# Minibinder replacements against a DinB-like domain-containing protein

The target was a DinB-like domain-containing protein from Emticicia.

Target sequence: MSPTEVYPNLETIVNQYINSLDDYSDEHFFFKTNDETWSLGQMYEHLTVSSQFFFLANCVRCLEKRKGQLGGEKTHFGEQQFKYGGFPPVKLKIPDAIRGPEPVAKTREEYKSILAKILVDSQNLIEAVSNDDGSYKALQVAMGWLDAKEWYYLHEMHYRHHLRQKTELENQVIS

Starting binder: MEEFDWDNLSNDDIVKLLKDLIKELVEEFRELEEEEEEAKEAGDSDGLEDIREQKQDVRFSMDMF

All structures and outcomes described here were computed, not measured.

## W6F and F29L

With W6F and F29L, predicted affinity rose, and this candidate became the reference. In the binder's N-terminal loop, Phe6 kept tryptophan's packing against target Phe77, Gln80, Tyr84 and Pro88, lost Gln81, and added a backbone hydrogen bond to Gln80. Leu29, in the first helix, only grazed target Ile98, where phenylalanine had packed. Neither replacement was tested alone.

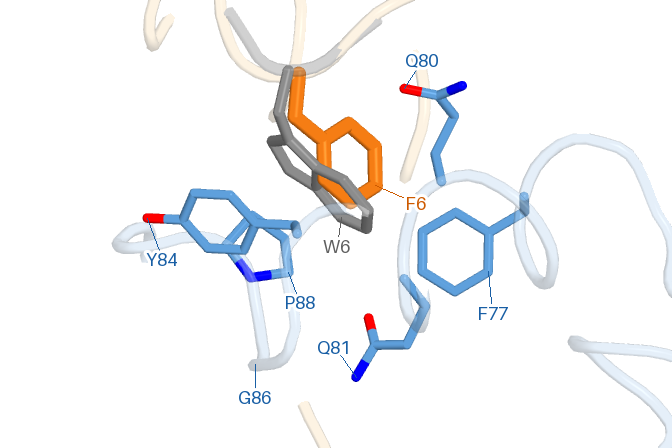
W6F beside target Phe77, Gln80, Tyr84 and Pro88, with the old side chain gray, the new one orange and target residues blue. Each close-up shows one of several predicted models, with close polar atoms joined by dashes; the discussion ignores those that don't recur across predictions.

## L21V

L21V ranked about level with the reference and was not kept. The shorter side chain in the first helix still met target Phe77 but no longer reached Ala142, suggesting that the latter contact was dispensable.

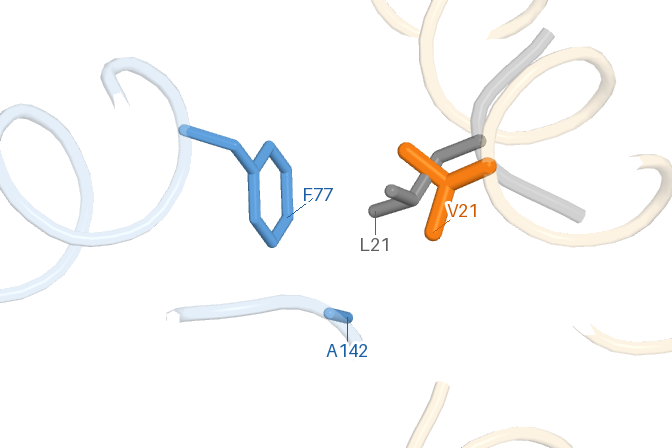
L21V near target Phe77 and Ala142.

## E2L, E53Y and F60V

Together, E2L, E53Y and F60V ranked far worse, and the candidate could not be placed reliably on the target. Binder Glu2 had made no stable contact. In the second helix, Glu53 had paired with target Lys67, while Phe60 had covered target Val49, Ser50 and Phe54. Losing either the charge or the ring could have been responsible.

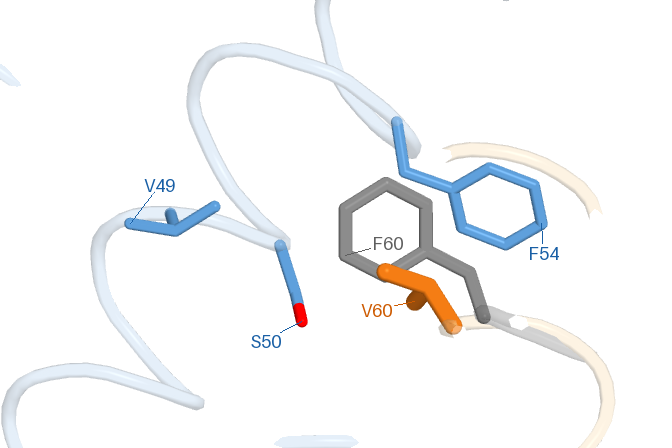
F60V with target Val49, Ser50 and Phe54.

## I22T and L29K

The modelled interface deteriorated with I22T and L29K. Binder residue 22 moved from target Ile94 to Pro95, and Lys29 lost leucine's faint contact with target Ile98. Both replacements brought polar groups toward a nonpolar target loop, a plausible mismatch.

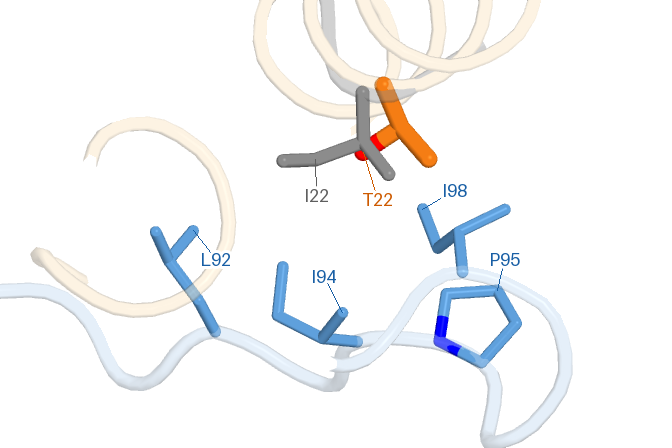
I22T beside target Leu92, Ile94, Pro95 and Ile98.

## F6L, V15W and L25W

F6L, V15W and L25W ranked far worse, leaving the binding pose uncertain. The binder lost its ring at position 6 and gained bulk where Val15 had met target Val90 and Leu25 had met target Val141. Crowding was possible, but could not be separated from the loss of the ring.

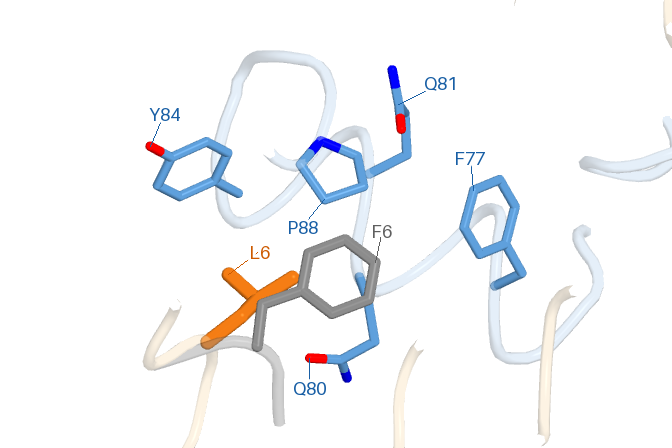
F6L with target Phe77, Gln80, Tyr84 and Pro88.

## N11V and R59A

Predicted affinity held steady with N11V and R59A, and neither was retained. Binder Asn11 had packed against target Val90, and Arg59 against target Gly100. Their replacements merely brushed those areas, while binder Asp7 gained a salt bridge to target Lys83. Neither original side chain appeared essential.

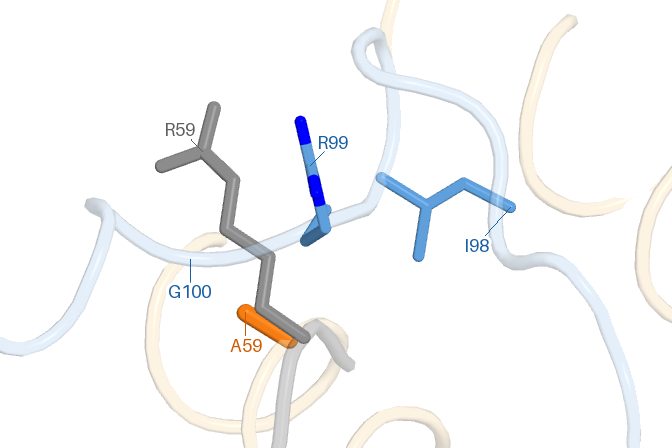
R59A near target Ile98, Arg99 and Gly100.

## F4M and M64L

The pair F4M and M64L was predicted to weaken binding. Binder Met4 kept target His76 and the backbone hydrogen bond to Gln80, but lost the ring's packing on Phe77 and Gln80. Near the binder's C-terminus, Leu64 retained target Phe55, Phe87 and His158 but missed Phe54. Reduced packing at either end might explain the decline.

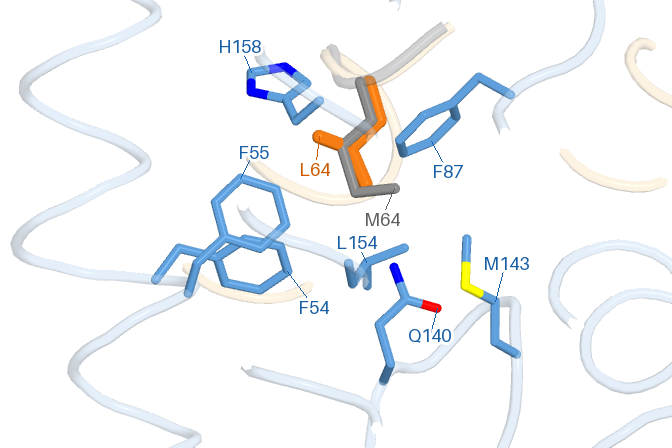
M64L among target Phe54, Phe55, Phe87 and His158.

## F6A, I14M and S61G

The modelled interaction got weaker with F6A, I14M and S61G. Binder Ala6 held none of phenylalanine's contacts, and residue 14 shifted from target Pro88 and Val90 to Phe77 and Gln80. Gly61 bonded to target Gln140 through its backbone, preserving a link serine had made. The missing ring was a likely contributor, though not isolated.

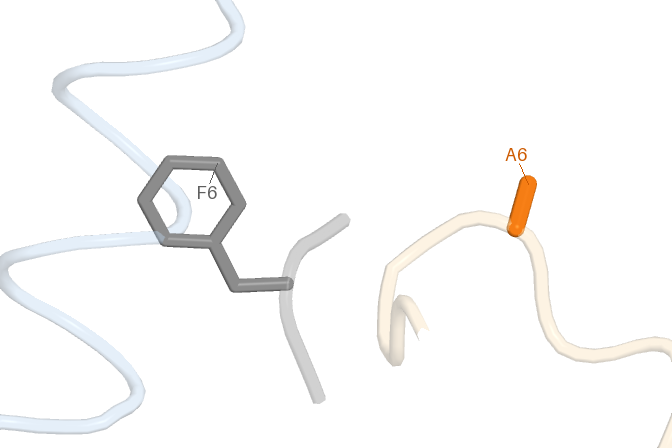
F6A with the old binder laid onto the new pose and no target residue close enough to draw.

## K55M

K55M left the ranking essentially unchanged and was set aside. Neither side chain at this second-helix position made lasting contact with the target, so the added hydrophobicity apparently found no partner.

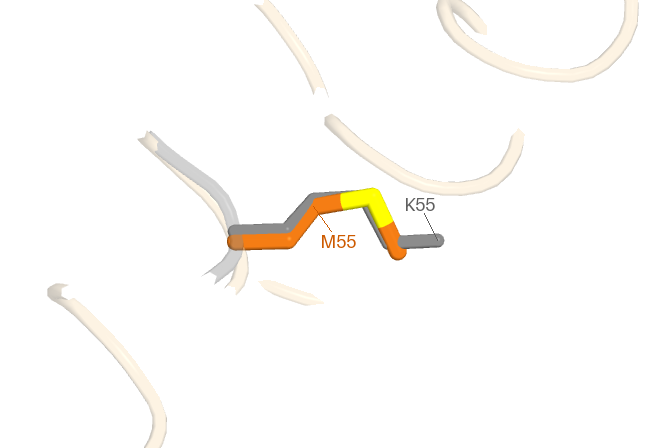
K55M, with no target residue near enough to show.

## F6Y

Predicted affinity fell with F6Y alone. Binder Tyr6 formed a hydrogen bond to target Gln81 and kept its packing on Gln80 and Tyr84, but lost Phe77, Pro88 and the backbone bond to Gln80. The hydroxyl seemed to draw the ring away from its nonpolar neighbors, at a cost the new bond did not repay.

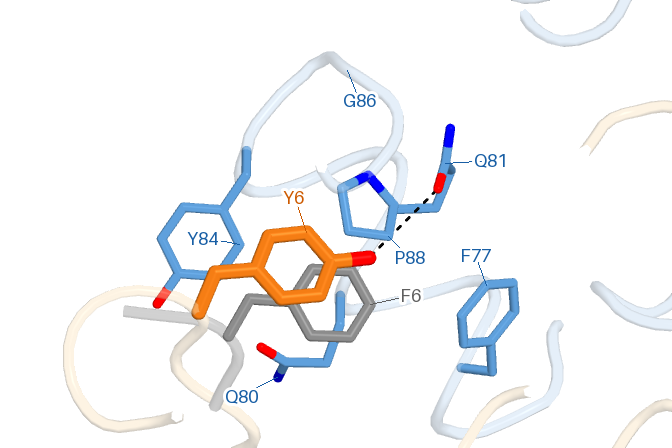
F6Y beside target Phe77, Gln81, Tyr84 and Pro88.

## E2K, F4Y and I22L

The modelled interface improved with E2K, F4Y and I22L, and all three entered the reference. Binder Lys2 lightly touched target His76, where glutamate had made no stable contact. Tyr4 still packed on target His76 and Gln80, gave up Phe77 packing and the Gln80 backbone bond, and hydrogen-bonded to His76 and the backbone of Phe77. Leu22 exchanged target Ile94 for Leu92 and Ile98.

Meanwhile, binder Met64 gained target Met143 but lost Phe54, His158 and its bond to His161. No single replacement could be credited.

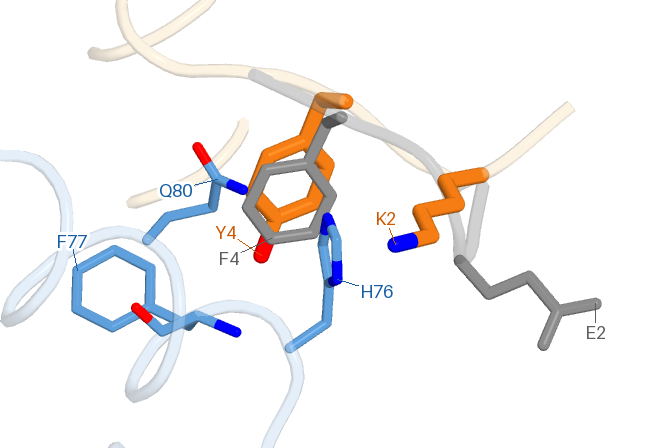
F4Y and E2K near target His76, Phe77 and Gln80.

## E3N and D7G

The candidate with E3N and D7G ranked better and took over as the reference. Binder Asn3 skimmed target His76, as glutamate had. Where Asp7 had only brushed target Tyr84, Gly7 made a backbone hydrogen bond, and binder Asp5 also gained packing and a hydrogen bond there. Glycine's flexibility may have let the loop settle closer.

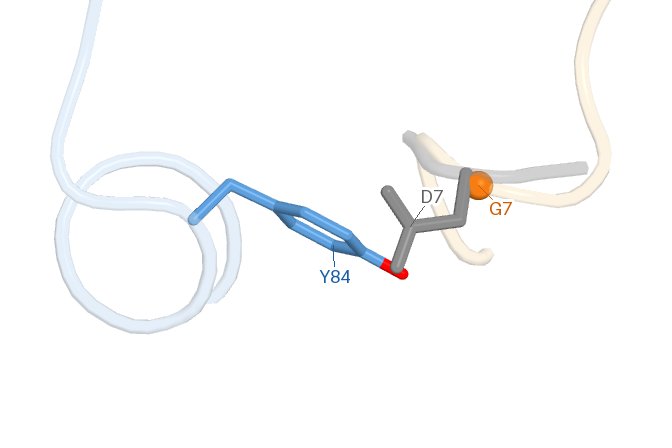
D7G beside target Tyr84.

## K2T and M62L

Predicted affinity fell sharply with K2T and M62L. Binder Lys2, by then backbone-bonded to target His76, gave way to a threonine with no stable contact. In the second helix, Leu62 kept target Ile98 but lost methionine's reach to Ile94. Binder Tyr4 and Asp5 also lost polar links, suggesting a loosened N-terminal loop.

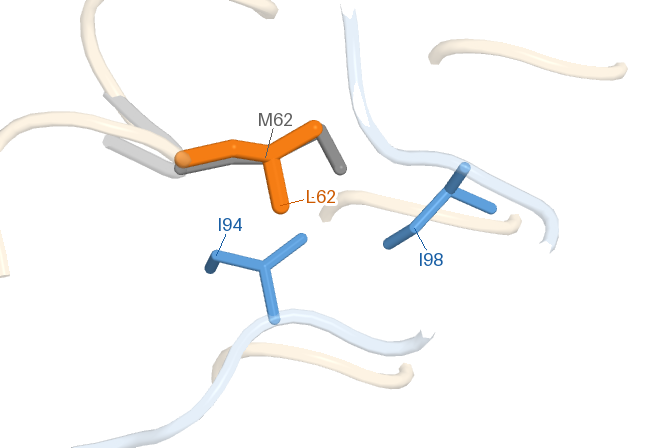
M62L with target Ile94 and Ile98.

## D5L and D63E

D5L and D63E were predicted to weaken binding greatly. Binder Asp5 had formed a salt bridge with target Lys83 and a hydrogen bond with Tyr84; leucine could supply neither. Binder Lys2 and Tyr4 also lost their bonds to target His76. Glu63 packed on target Ile94, which aspartate had only grazed, so the loop looked the likelier source of harm.

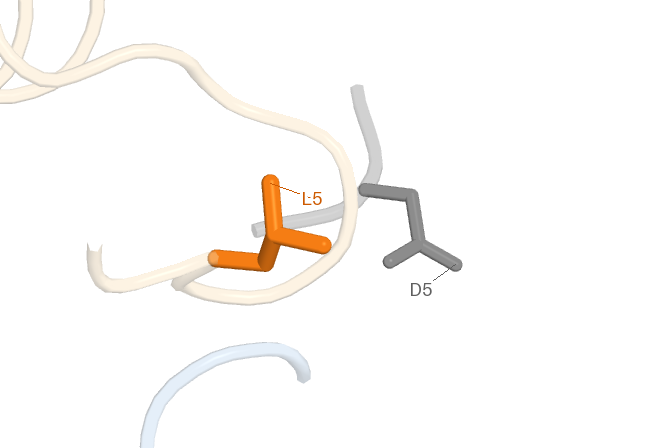
D5L with the old binder overlaid on the new pose and no target residue within drawing range.

## L25M

With L25M, the modelled interaction got stronger, giving a new reference. Methionine packed on target Val141 just as leucine had, so its own contacts did not explain the gain. Binder Phe65 newly reached target Ala142 and Met143 while Leu21 left Ala142, perhaps because the flexible, unbranched side chain allowed repacking.

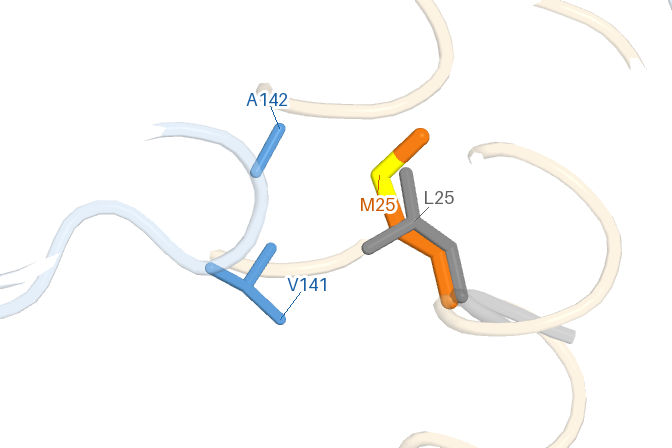
L25M next to target Val141 and Ala142.

## L21V, E28V and M64D

The modelled interface deteriorated badly with L21V, E28V and M64D. Binder Val21 kept target Phe77 and added Ala142, while Val28 reached target Val141, which glutamate had not. Asp64 hydrogen-bonded to target His46, His158 and His162, but lost methionine's packing on Phe55 and Met143. Binder Asp5 also lost target Lys83 and Tyr84. Since L21V alone had been neutral on an earlier reference, burying a charge beside aromatic rings was a reasonable suspect.

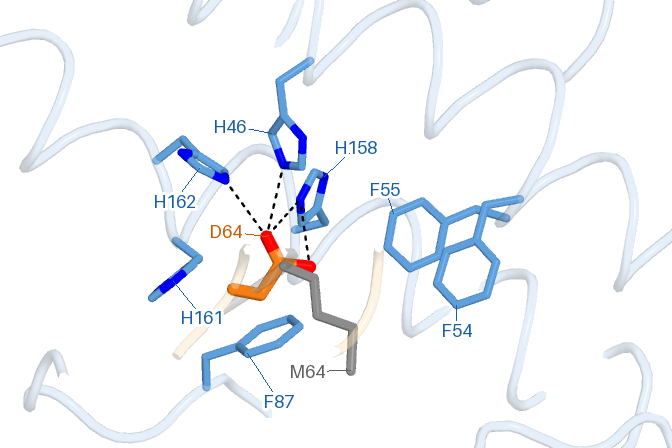
M64D among target His46, Phe55, Phe87, His158 and His162.

## F60W

F60W ranked worse than the reference. Binder Trp60 met the same target residues as phenylalanine: Val49, Ser50, Phe53 and Phe54. Nearby, binder Asp57 lost its hydrogen bond to target Asn58, while Met64 gained packing. The larger ring may have fitted awkwardly, though the contacts offered no clear explanation.

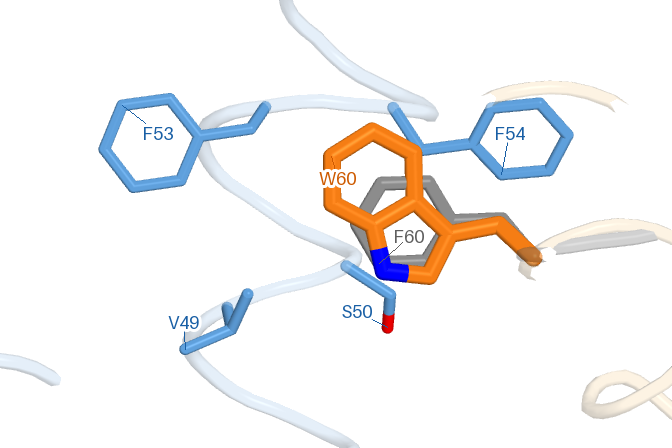
F60W against target Val49, Ser50, Phe53 and Phe54.

## The final design and what the predictions favored

The best design carried E2K, E3N, F4Y, W6F, D7G, I22L, L25M and F29L. It ranked far better than the start, with a confidently predicted interface.

Final binder: MKNYDFGNLSNDDIVKLLKDLLKEMVEELRELEEEEEEAKEAGDSDGLEDIREQKQDVRFSMDMF

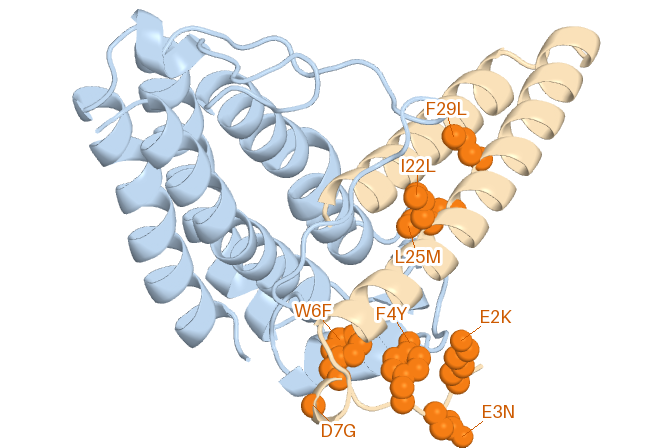
The final complex, with the target pale blue, the binder pale orange and side chains differing from the start as orange spheres.

In the binder's N-terminal loop, the predictions favored phenylalanine at position 6, against target Phe77, Gln80, Tyr84 and Pro88. Around it, Tyr4, Asp5 and Gly7 supplied polar links to target His76, Phe77, Lys83 and Tyr84, although their individual contributions were never isolated.

Along the first helix, the models favored medium-sized nonpolar side chains: binder Ile14 and Val15 on target Val90, Leu18 and Leu22 on target Leu92, and Met25 on target Val141. At the binder's other end, Phe60 covered target Phe53 and Phe54, Met64 met target Phe55 and Phe87, and the unvaried Phe65 reached target Phe77, Phe87 and Leu92. Binder Glu53 and Asp57 complemented target Arg61, with Glu53 also pairing with Lys67.

The clearest replacements to avoid were tyrosine at binder position 6 and tryptophan at 60, each unfavorable alone. Combined replacements also cautioned against shrinking residue 6, removing the charge at 5, making 22 polar or placing a charge at 64. Overall, the predictions favored closely fitting nonpolar side chains, and new hydrogen bonds that came at the expense of packing were no guarantee of improvement.